Client: I'm bringing a minibinder of 87 residues and its target, the CRISPR-associated endonuclease Cas2 from Methanosphaera, possibly one domain of it.
Target sequence: MLTIIIYDIKETNNRNKVIKKLQHYGLKRIQKSAFMGDIKLSYKKELTLALQENIQASKDSIIIIPVCNTCQEKIITHGTPLKYTEDEYVIE
Starting binder: GSISMKIKPSEENGVLNATVNLTVEGEVTDVDLVQAYINQLMDAYADAEDYAEKNGLKLSKSFKKQFDDAQETLEDALDDAFEAANQ

Folding the sequences together gives this model.
């Protein structure tokens, strides 16, 4: 399922561990602190737990947005095309 | 625009230190290029931690600061690259 992950992690070492983990699961950076990619349902629990290990609940946040297939078709992008799939297009 | 990054480690009295020379000149528009430098910086830090652990060294306070400052600069360059691509 297509998934968007947005984070705000203060400590650089913890932030880097999250970045490495997101890249390991094949997610692509779409903004300074946002990654997007297709995550198999079987990996979702493991990824969620791994991300939680690297945050301090009082200071950090991670938002995980699952996007169903119907909703994926409705994503509106302005500017640079999102590079999370081989099919790229720009919606003005 | 251009990115130049050099990492010069040094070791003295059981302490590992480094100098990270990072220059970002002009407007860098290639997000993948900036990400590659961030990845290189992260890998170098992980390698340094591994080396220090295996050799009984401590990472200096300035070691962490050098890497943290460089990463913040590269992450700020991501904002510029995304803005430039949006024009």
């Amino acid at each position: 399922m297509l998934t968007i992950i947005i984070y705000d992690i203060k400590e650089t070492n913890n932030r880097n561990k999250v970045i490495k983990k997101l890249q390991h699961y094949g997610l692509k950076r779409i903004q300074k602190s946002a990654f997007m990619g297709d995550i198999k349902l079987s990996y979702k629990k493991e990824l969620t737990l791994a991300l939680q290990e690297n945050i301090q609940a009082s200071k950090d946040s991670i938002i995980i947005i699952p996007v169903c297939n119907t909703c994926q078709e409705k994503i509106i992008t302005h500017g640079t095309p999102l590079k999370y799939t081989e099919d790229e297009y720009v919606i003005e | 625009g251009s990115i130049s990054m050099k990492i010069k480690p040094s070791e003295e009295n059981g302490v590992l230190n480094a100098t990270v020379n990072l220059t970002v000149e002009g407007e860098v528009t290639d997000v993948d290029l900036v990400q590659a430098y961030i990845n290189q910086l992260m890998d170098a830090y992980a390698d340094a931690e591994d080396y220090a652990e295996k050799n009984g060294l401590k990472l200096s306070k300035s070691f962490k600061k050098q890497f943290d400052d460089a990463q913040e600069t590269l992450e700020d360059a991501l904002d510029d690259a995304f803005e430039a691509a949006n024009q």
How does the starting design sit on the target?

Consultant: Everything I can tell you, structures and outcomes alike, is computed; no assay stands behind any of it. In the model, two binder helices lie against a target surface made of a helix (Thr12 to Gln23), a neighbouring strand and its end (Arg29 to Lys32) and a loop (Thr77 to Leu82). That surface is rich in positive charge, and the binder meets it with acids. On helix 1, Asp32 forms a salt bridge with the target's Lys83 and Asp43 with its Lys20, Gln35 hydrogen-bonds to Arg29, Asn39 hydrogen-bonds to Gln23, and Met42 rests on Asn16, Ile19 and Lys20. On helix 2, Glu75 pairs with Arg15, while Asp76 and Asp79 both pair with Lys32. Gln71 touches Thr12 and Asn16, Leu78 covers Arg29 and Lys32, Phe82 lies over Ile30 and Gln31, and Ala85 sits against Thr80. One oddity is Asp68, which touches Thr12 but lies close to Glu11, a like charge.

Client: Start with helix 2. Tell me whether E75D affects how the binder binds the target.

Consultant: It seems to: predicted binding weakens a great deal, so the starting design remains the running best. Glu75 makes a salt bridge with the target's Arg15. With Asp75 the model finds no placement it can trust, so there are no new contacts to read. Asp keeps the negative charge but is shorter, so my inference is that reach matters here.

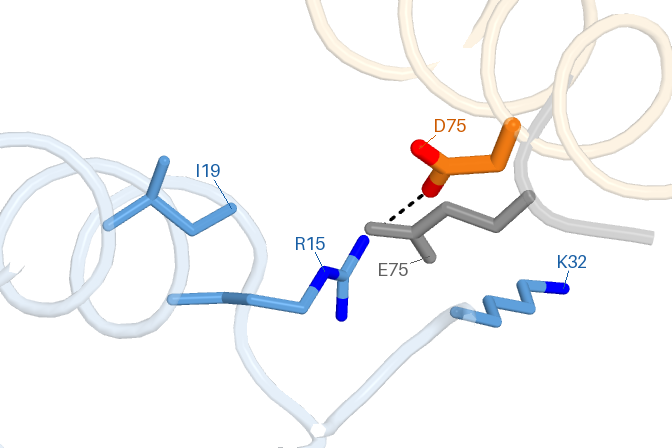
The E75D swap beside target residues Arg15, Ile19 and Lys32, with the old side chain gray, the new one orange and the target blue. Dashes in these pictures mark polar contacts in a single prediction; the text counts only contacts that most of the models share.

Client: Now two swaps on helix 1 of the starting design, D32L with Q35K. How does the pair look for binding?

Consultant: Poor; predicted binding deteriorates sharply, and the running best stays put. Asp32 pairs with the target's Lys83, and Gln35 hydrogen-bonds to its Arg29. The mutant gives no dependable pose. One likely reason is charge: the pair removes an acid near one target base and puts a Lys near another. The two swaps came together, so neither can be blamed alone.

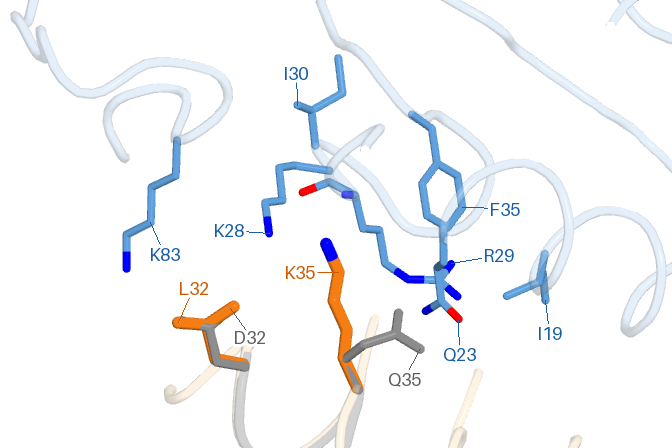
The D32L and Q35K swaps, laid onto the earlier design's pose, near target residues Ile19, Gln23, Lys28, Arg29, Ile30, Phe35 and Lys83.

Client: Quick question: does K64L, at the start of helix 2, make the binder bind the target better?

Consultant: No, it is predicted to bind much worse, and the starting design is kept. Lys64 makes only glancing contact with the target's Glu11 and Asn13, so the size of the drop is more than the contacts explain. The Leu64 mutant has no reliable pose to compare. Leu does give up a positive charge near an acid, which may be part of it.

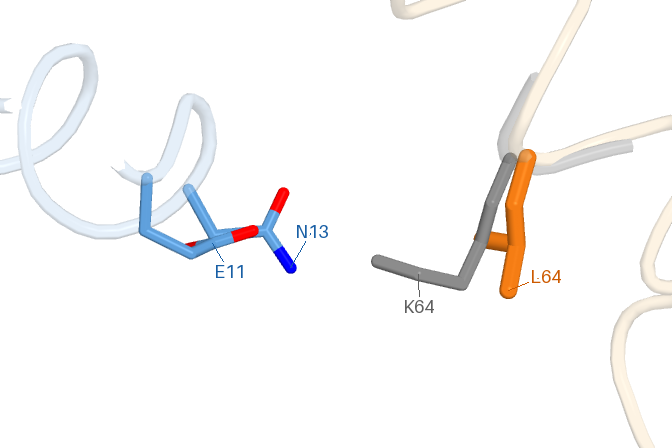
The K64L swap, laid onto the earlier design's pose, near target residues Glu11 and Asn13.

Client: Take E75D again, this time joined by D76K. Tell me whether the pair affects how the binder binds the target.

Consultant: It seems to: predicted binding weakens severely, and the running best is unchanged. In the starting design Glu75 pairs with the target's Arg15 and Asp76 with its Lys32. Neither contact can be traced in the mutant, whose pose is unsettled. Lys76 would set like charge against Lys32, a plausible added cost, but E75D did badly alone, so the share owed to D76K is unknown.

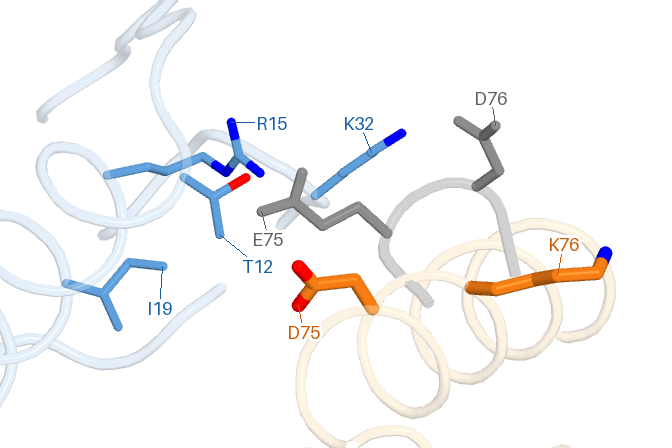
The E75D and D76K swaps near target residues Thr12, Arg15, Ile19 and Lys32.

Client: How does Q71H together with D79L, both on helix 2, look for binding?

Consultant: Poor; predicted binding falls a long way, so nothing is carried forward. Gln71 touches the target's Thr12 and hydrogen-bonds to Asn16; Asp79 both packs against Lys32 and pairs with it. The modelling can't place the double mutant with confidence. Leu79 can't form that salt bridge, which may contribute, but the two swaps can't be separated.

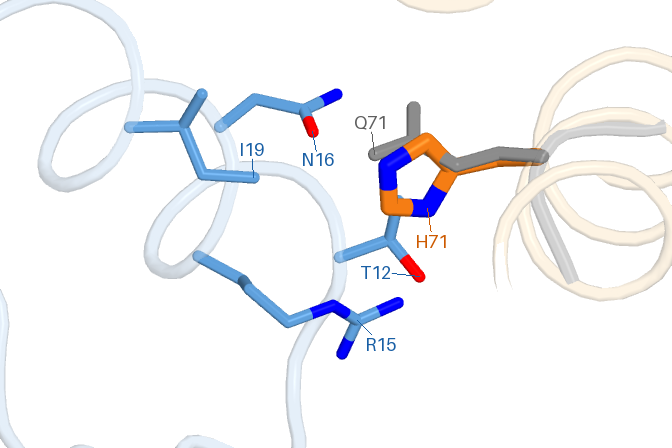
The Q71H swap, laid onto the earlier design's pose, near target residues Thr12, Arg15, Asn16 and Ile19.

Client: Back to position 75. Does E75A make the binder bind the target better?

Consultant: No, it is predicted to bind far worse, and the starting design still leads. The salt bridge from Glu75 to the target's Arg15 is the contact at stake, and Ala has neither the charge nor the length to make it. The mutant's pose is too uncertain to show what replaces it. The inference fits E75D: charge and reach both seem to count.

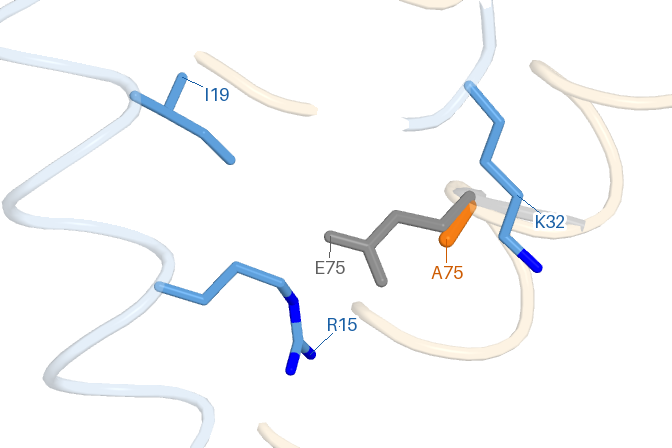
The E75A swap, laid onto the earlier design's pose, near target residues Arg15, Ile19 and Lys32.

Client: Positions 71 and 79 again, now as Q71V with D79W. Tell me whether that affects how the binder binds the target.

Consultant: It doesn't appear to: predicted binding is about the same, so the pair isn't adopted. Val71 only grazes Thr12 and Asn16 where Gln71 had a hydrogen bond, and Trp79 still covers Lys32 but without the salt bridge. The whole pose shifts. Gln35 now hydrogen-bonds to the target's Asn16 and touches Ile19, and Ile38 meets Asn16, while Met42 loses Ile19 and Lys20 and Asp68 no longer crowds Glu11. The gains and losses may roughly cancel; perhaps the broad Trp makes up for some of the lost charge.

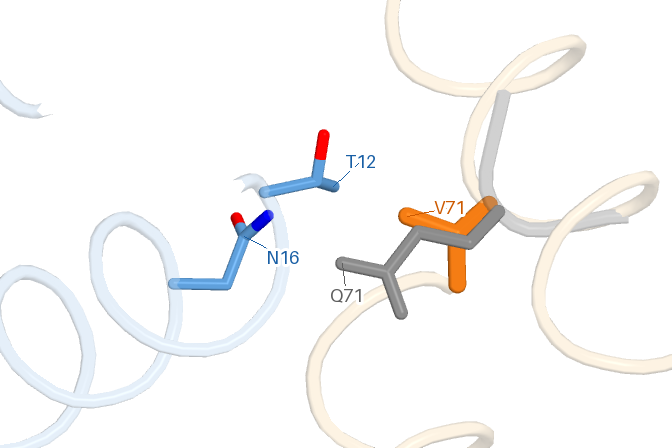
The Q71V swap near target residues Thr12 and Asn16, with the old binder laid onto the new pose.

Client: How does Q35A on helix 1 with D68Q on helix 2 look for binding?

Consultant: Poor; binding is predicted to drop steeply, and the running best holds. Gln35 hydrogen-bonds to the target's Arg29, and Asp68 touches Thr12 while sitting near the like-charged Glu11. No trustworthy pose comes back for the mutant. Ala35 can't make a side-chain hydrogen bond to Arg29, a reasonable suspect, though D68Q changed at the same time.

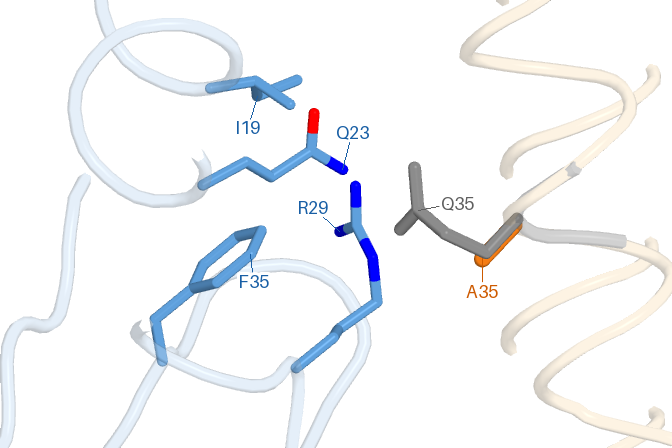
The Q35A swap, laid onto the earlier design's pose, near target residues Ile19, Gln23, Arg29 and Phe35.

Client: And D79Q by itself: does it make the binder bind the target better?

Consultant: No, it is predicted to bind worse, though the drop is smaller than most so far. The starting design stays. Asp79 packs against the target's Lys32 and pairs with it, and the Gln79 mutant has no clear pose. Gln is similar in polarity but uncharged, so it can't keep the salt bridge, and it lacks the aromatic bulk that Trp79 offered.

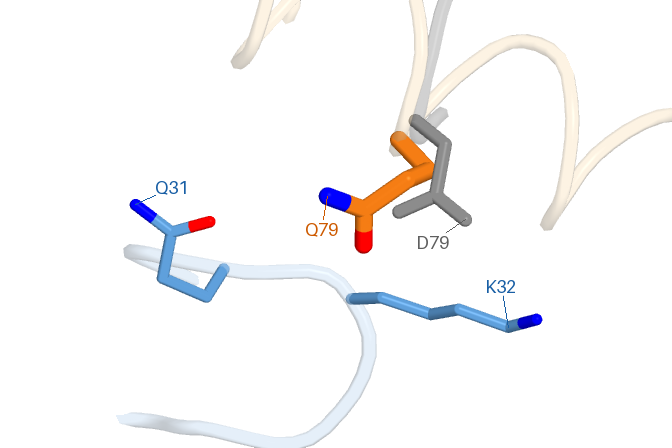
The D79Q swap near target residues Gln31 and Lys32.

Client: Tell me whether Q71S affects how the binder binds the target.

Consultant: It seems to: predicted binding weakens heavily, and the swap is dropped. Gln71 touches Thr12 and hydrogen-bonds to Asn16 on the target's helix. Ser71 is polar too but much smaller, so it may fall short of both. That is only an inference, because the mutant's pose is not one to rely on.

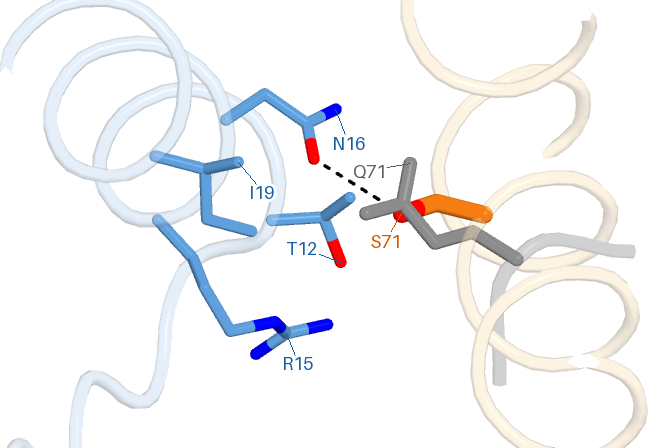
The Q71S swap near target residues Thr12, Arg15, Asn16 and Ile19.

Client: Over to helix 1. How does M42I look for binding?

Consultant: Promising: predicted binding improves, and M42I is carried forward as the running best. Met42 rests on the target's Asn16, Ile19 and Lys20; Ile42 keeps Asn16 and Lys20 but loses Ile19. Elsewhere Gln35 now packs on Arg29 and Phe82 reaches Lys32, while Asp76 loses its salt bridge with Lys32. With contacts both won and lost, they don't settle why it ranks higher.

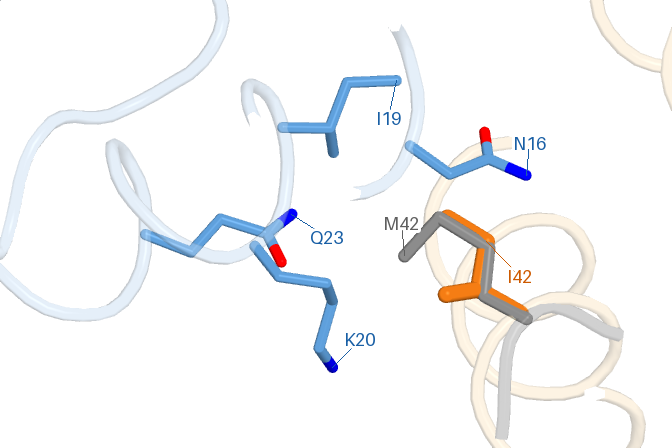
The M42I swap near target residues Asn16, Ile19, Lys20 and Gln23.

Client: With Ile42 in place, does Q71N make the binder bind the target better?

Consultant: No, predicted binding stays about the same, so Gln71 is retained. Asn71 still touches the target's Thr12 but gives up the hydrogen bond to Asn16. Meanwhile Tyr45 settles on Asn13, and the backbone of Ala85 hydrogen-bonds to Thr80. Those gains may offset the loss. Asn is larger than Ser, and here it seems to be enough.

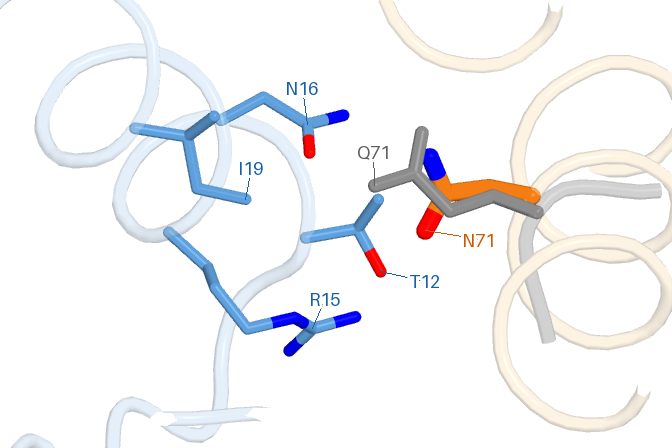
The Q71N swap near target residues Thr12, Arg15, Asn16 and Ile19.

Client: Tell me whether E75Q with F82L, both on helix 2, affects how the binder binds the target.

Consultant: It seems to: predicted binding weakens drastically, and the M42I design remains the running best. Glu75 pairs with the target's Arg15, and Phe82 spreads over Arg29, Ile30, Gln31 and Lys32. The mutant's pose is unresolved. Gln75 has the length of Glu but no charge, in keeping with the earlier swaps there. Leu82 is smaller and not aromatic, but its own effect can't be isolated.

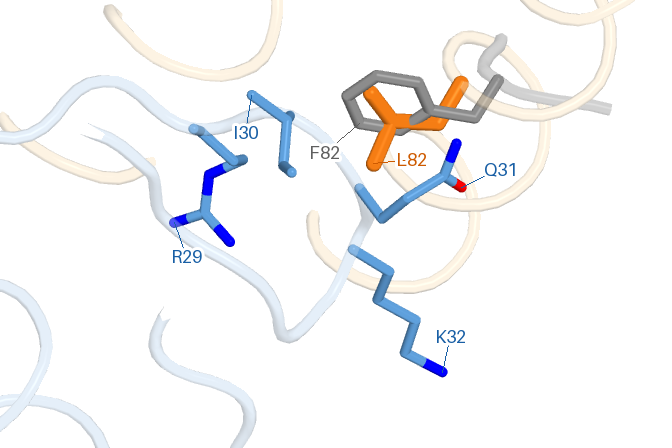
The F82L swap, laid onto the earlier design's pose, near target residues Arg29, Ile30, Gln31 and Lys32.

Client: How does D68I look for binding?

Consultant: Unremarkable, with predicted binding essentially unchanged, so Asp68 stays. Both Asp68 and Ile68 pack against the target's Thr12, and Ile42 regains its touch on Ile19 in the mutant. Since an acid and a greasy side chain do equally well, this spot appears tolerant.

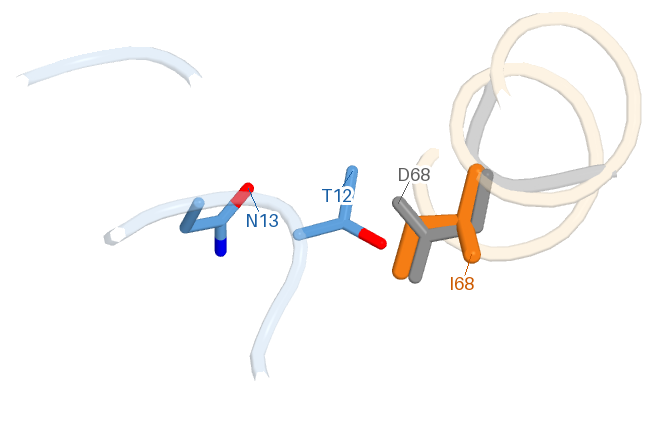
The D68I swap near target residues Thr12 and Asn13.

Client: Does Y45R, at the end of helix 1, make the binder bind the target better?

Consultant: Yes, predicted binding goes up by a large margin, and Y45R joins M42I in the running best. Tyr45 merely brushes the target's Asn13, whereas Arg45 hydrogen-bonds to it, and Ile42 picks up Ile19 again. A long, strongly polar side chain plausibly suits a polar neighbour like Asn13 better than an aromatic ring does.

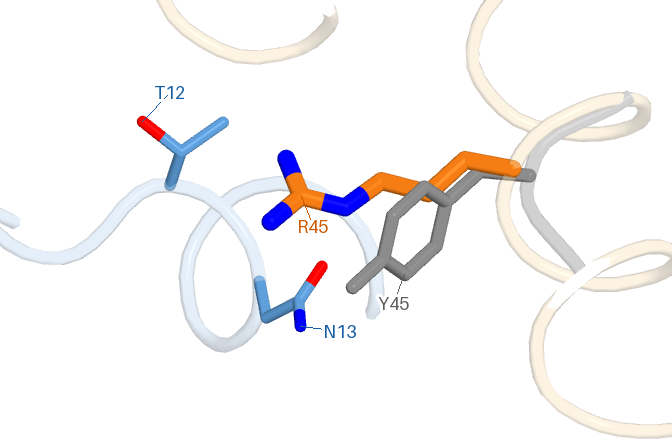
The Y45R swap near target residues Thr12 and Asn13.

Client: Tell me whether L78M on helix 2 affects how the binder binds the target.

Consultant: It seems to: predicted binding weakens, and Leu78 is kept. Leu78 packs on the target's Arg29 and Lys32; Met78 holds only Arg29. Gln35 also loses its packing on Arg29, and Phe82 its contact with Lys32. Asp76 recovers its salt bridge with Lys32, yet that doesn't rescue the ranking. The lost packing is the likelier cause.

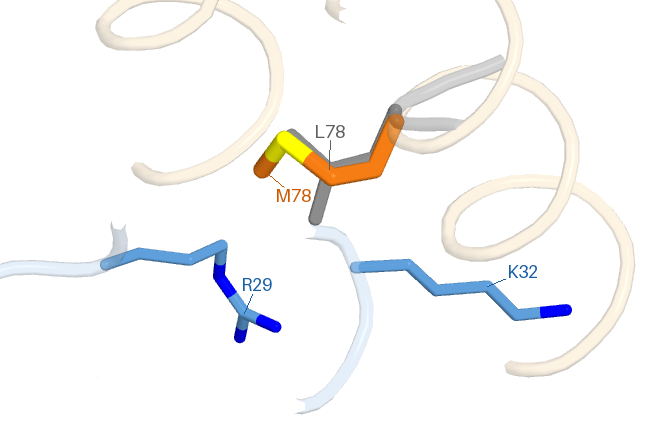
The L78M swap near target residues Arg29 and Lys32.

Client: Position 45 once more. How does R45S look for binding?

Consultant: Poor; predicted binding deteriorates, and Arg45 stays in the running best. Arg45 hydrogen-bonds to the target's Asn13, while Ser45 holds no lasting contact with the target. Ser is polar but short, so it probably can't reach. That supports length as well as polarity at this position.

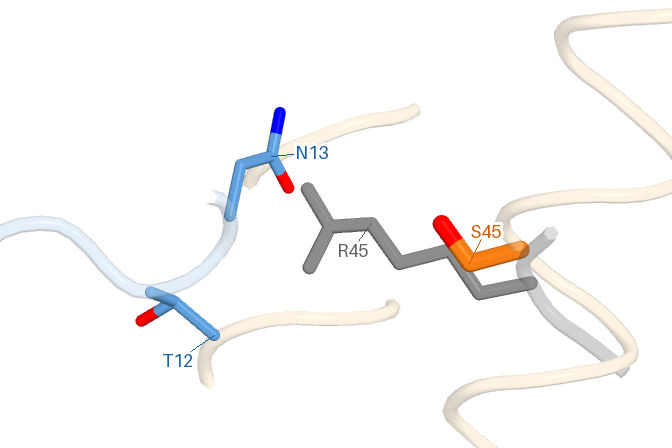
The R45S swap near target residues Thr12 and Asn13.

Client: Now Q35E on helix 1 with N86Y near the end of helix 2. Does the pair make the binder bind the target better?

Consultant: Yes, predicted binding goes up, and both swaps enter the running best. Gln35 hydrogen-bonds to the target's Arg29 and packs on it; Glu35 keeps the packing and adds a salt bridge. Asn86 only skims Gln31, His78 and Gly79, whereas the Tyr86 side chain hydrogen-bonds to the backbone of Ile30 and packs on Gln31 and Leu82. Opposite charge at Arg29 and a larger aromatic surface at position 86 both look helpful, but no mutant separates them.

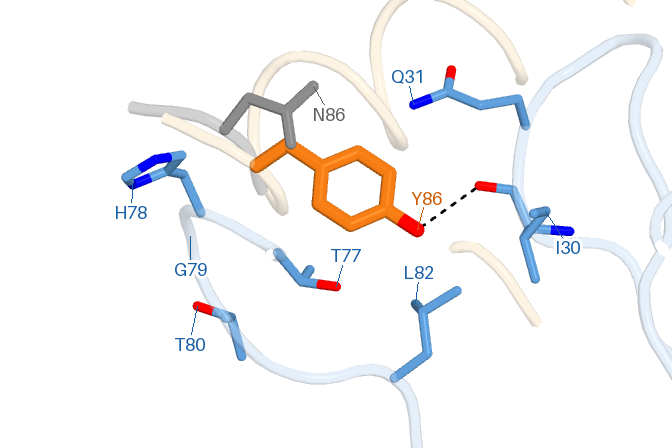
The N86Y swap near target residues Ile30, Gln31, Thr77, His78, Gly79, Thr80 and Leu82.

Client: So which design finishes on top?

Consultant: That last one, with four swaps from the start: Q35E, M42I, Y45R and N86Y. It is predicted to bind far better than the starting design, and its modelled interface is confident.
Final binder: GSISMKIKPSEENGVLNATVNLTVEGEVTDVDLVEAYINQLIDARADAEDYAEKNGLKLSKSFKKQFDDAQETLEDALDDAFEAAYQ

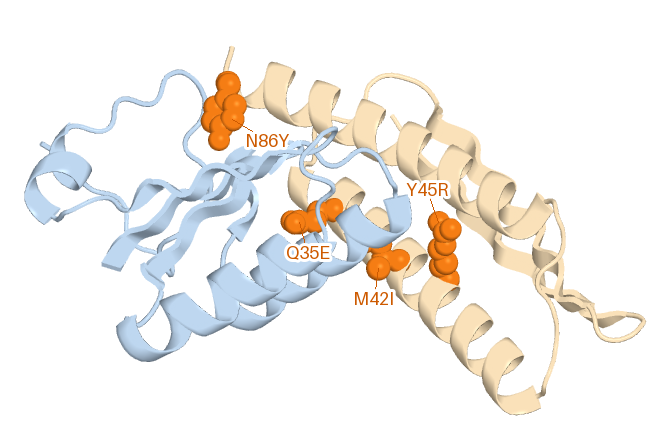
The whole final complex, with the target pale blue, the binder pale orange and the side chains that differ from the start shown as orange spheres.

Client: What does this target want from a binder?

Consultant: The predictions favor acids set against its basic patch. The clearest case is position 75, facing Arg15: Asp and Ala each failed alone, and Gln failed alongside another swap, so keep Glu, with both its charge and its length. At position 35, facing Arg29, Glu is the best seen, while Lys and Ala sat in failing pairs; every one of those results is shared with a second swap. Asp43, which pairs with Lys20, and Asn39, which bonds to Gln23, were never varied, so their worth is untested.

At the far end of the target's helix, position 45 favors a long polar side chain: Arg beat both Tyr and Ser beside Asn13. Keep Lys64 too, since Leu there did badly and the final model pairs Lys64 with Glu11. At position 42, Ile is favored over Met, for reasons the contacts leave open.

Along the strand, the predictions favor a snug nonpolar surface. Leu78 did better than Met. Phe82 covers four target residues in the final model, and its one replacement, Leu, failed in company with E75Q. Tyr86 looks useful for reaching Ile30, Gln31 and Leu82, though it arrived with Q35E.

Some positions give more room. Position 68 took Asp or Ile equally. Position 71 held its rank with Asn, and with Val in a pair, but not with Ser, so very small side chains are a risk there. At 79, Asp did better than Gln, and Trp held level in a pair. Salt bridges to Lys32 aren't a sure guide either: the one from Asp76 vanished when M42I improved the ranking and returned when L78M lowered it.

What to avoid, then, is shortening or neutralizing Glu75, placing positive charge opposite Arg29 or Lys32, and trimming the side chains that cover the strand. The second and third warnings rest partly on paired swaps, so hold them more loosely than the first.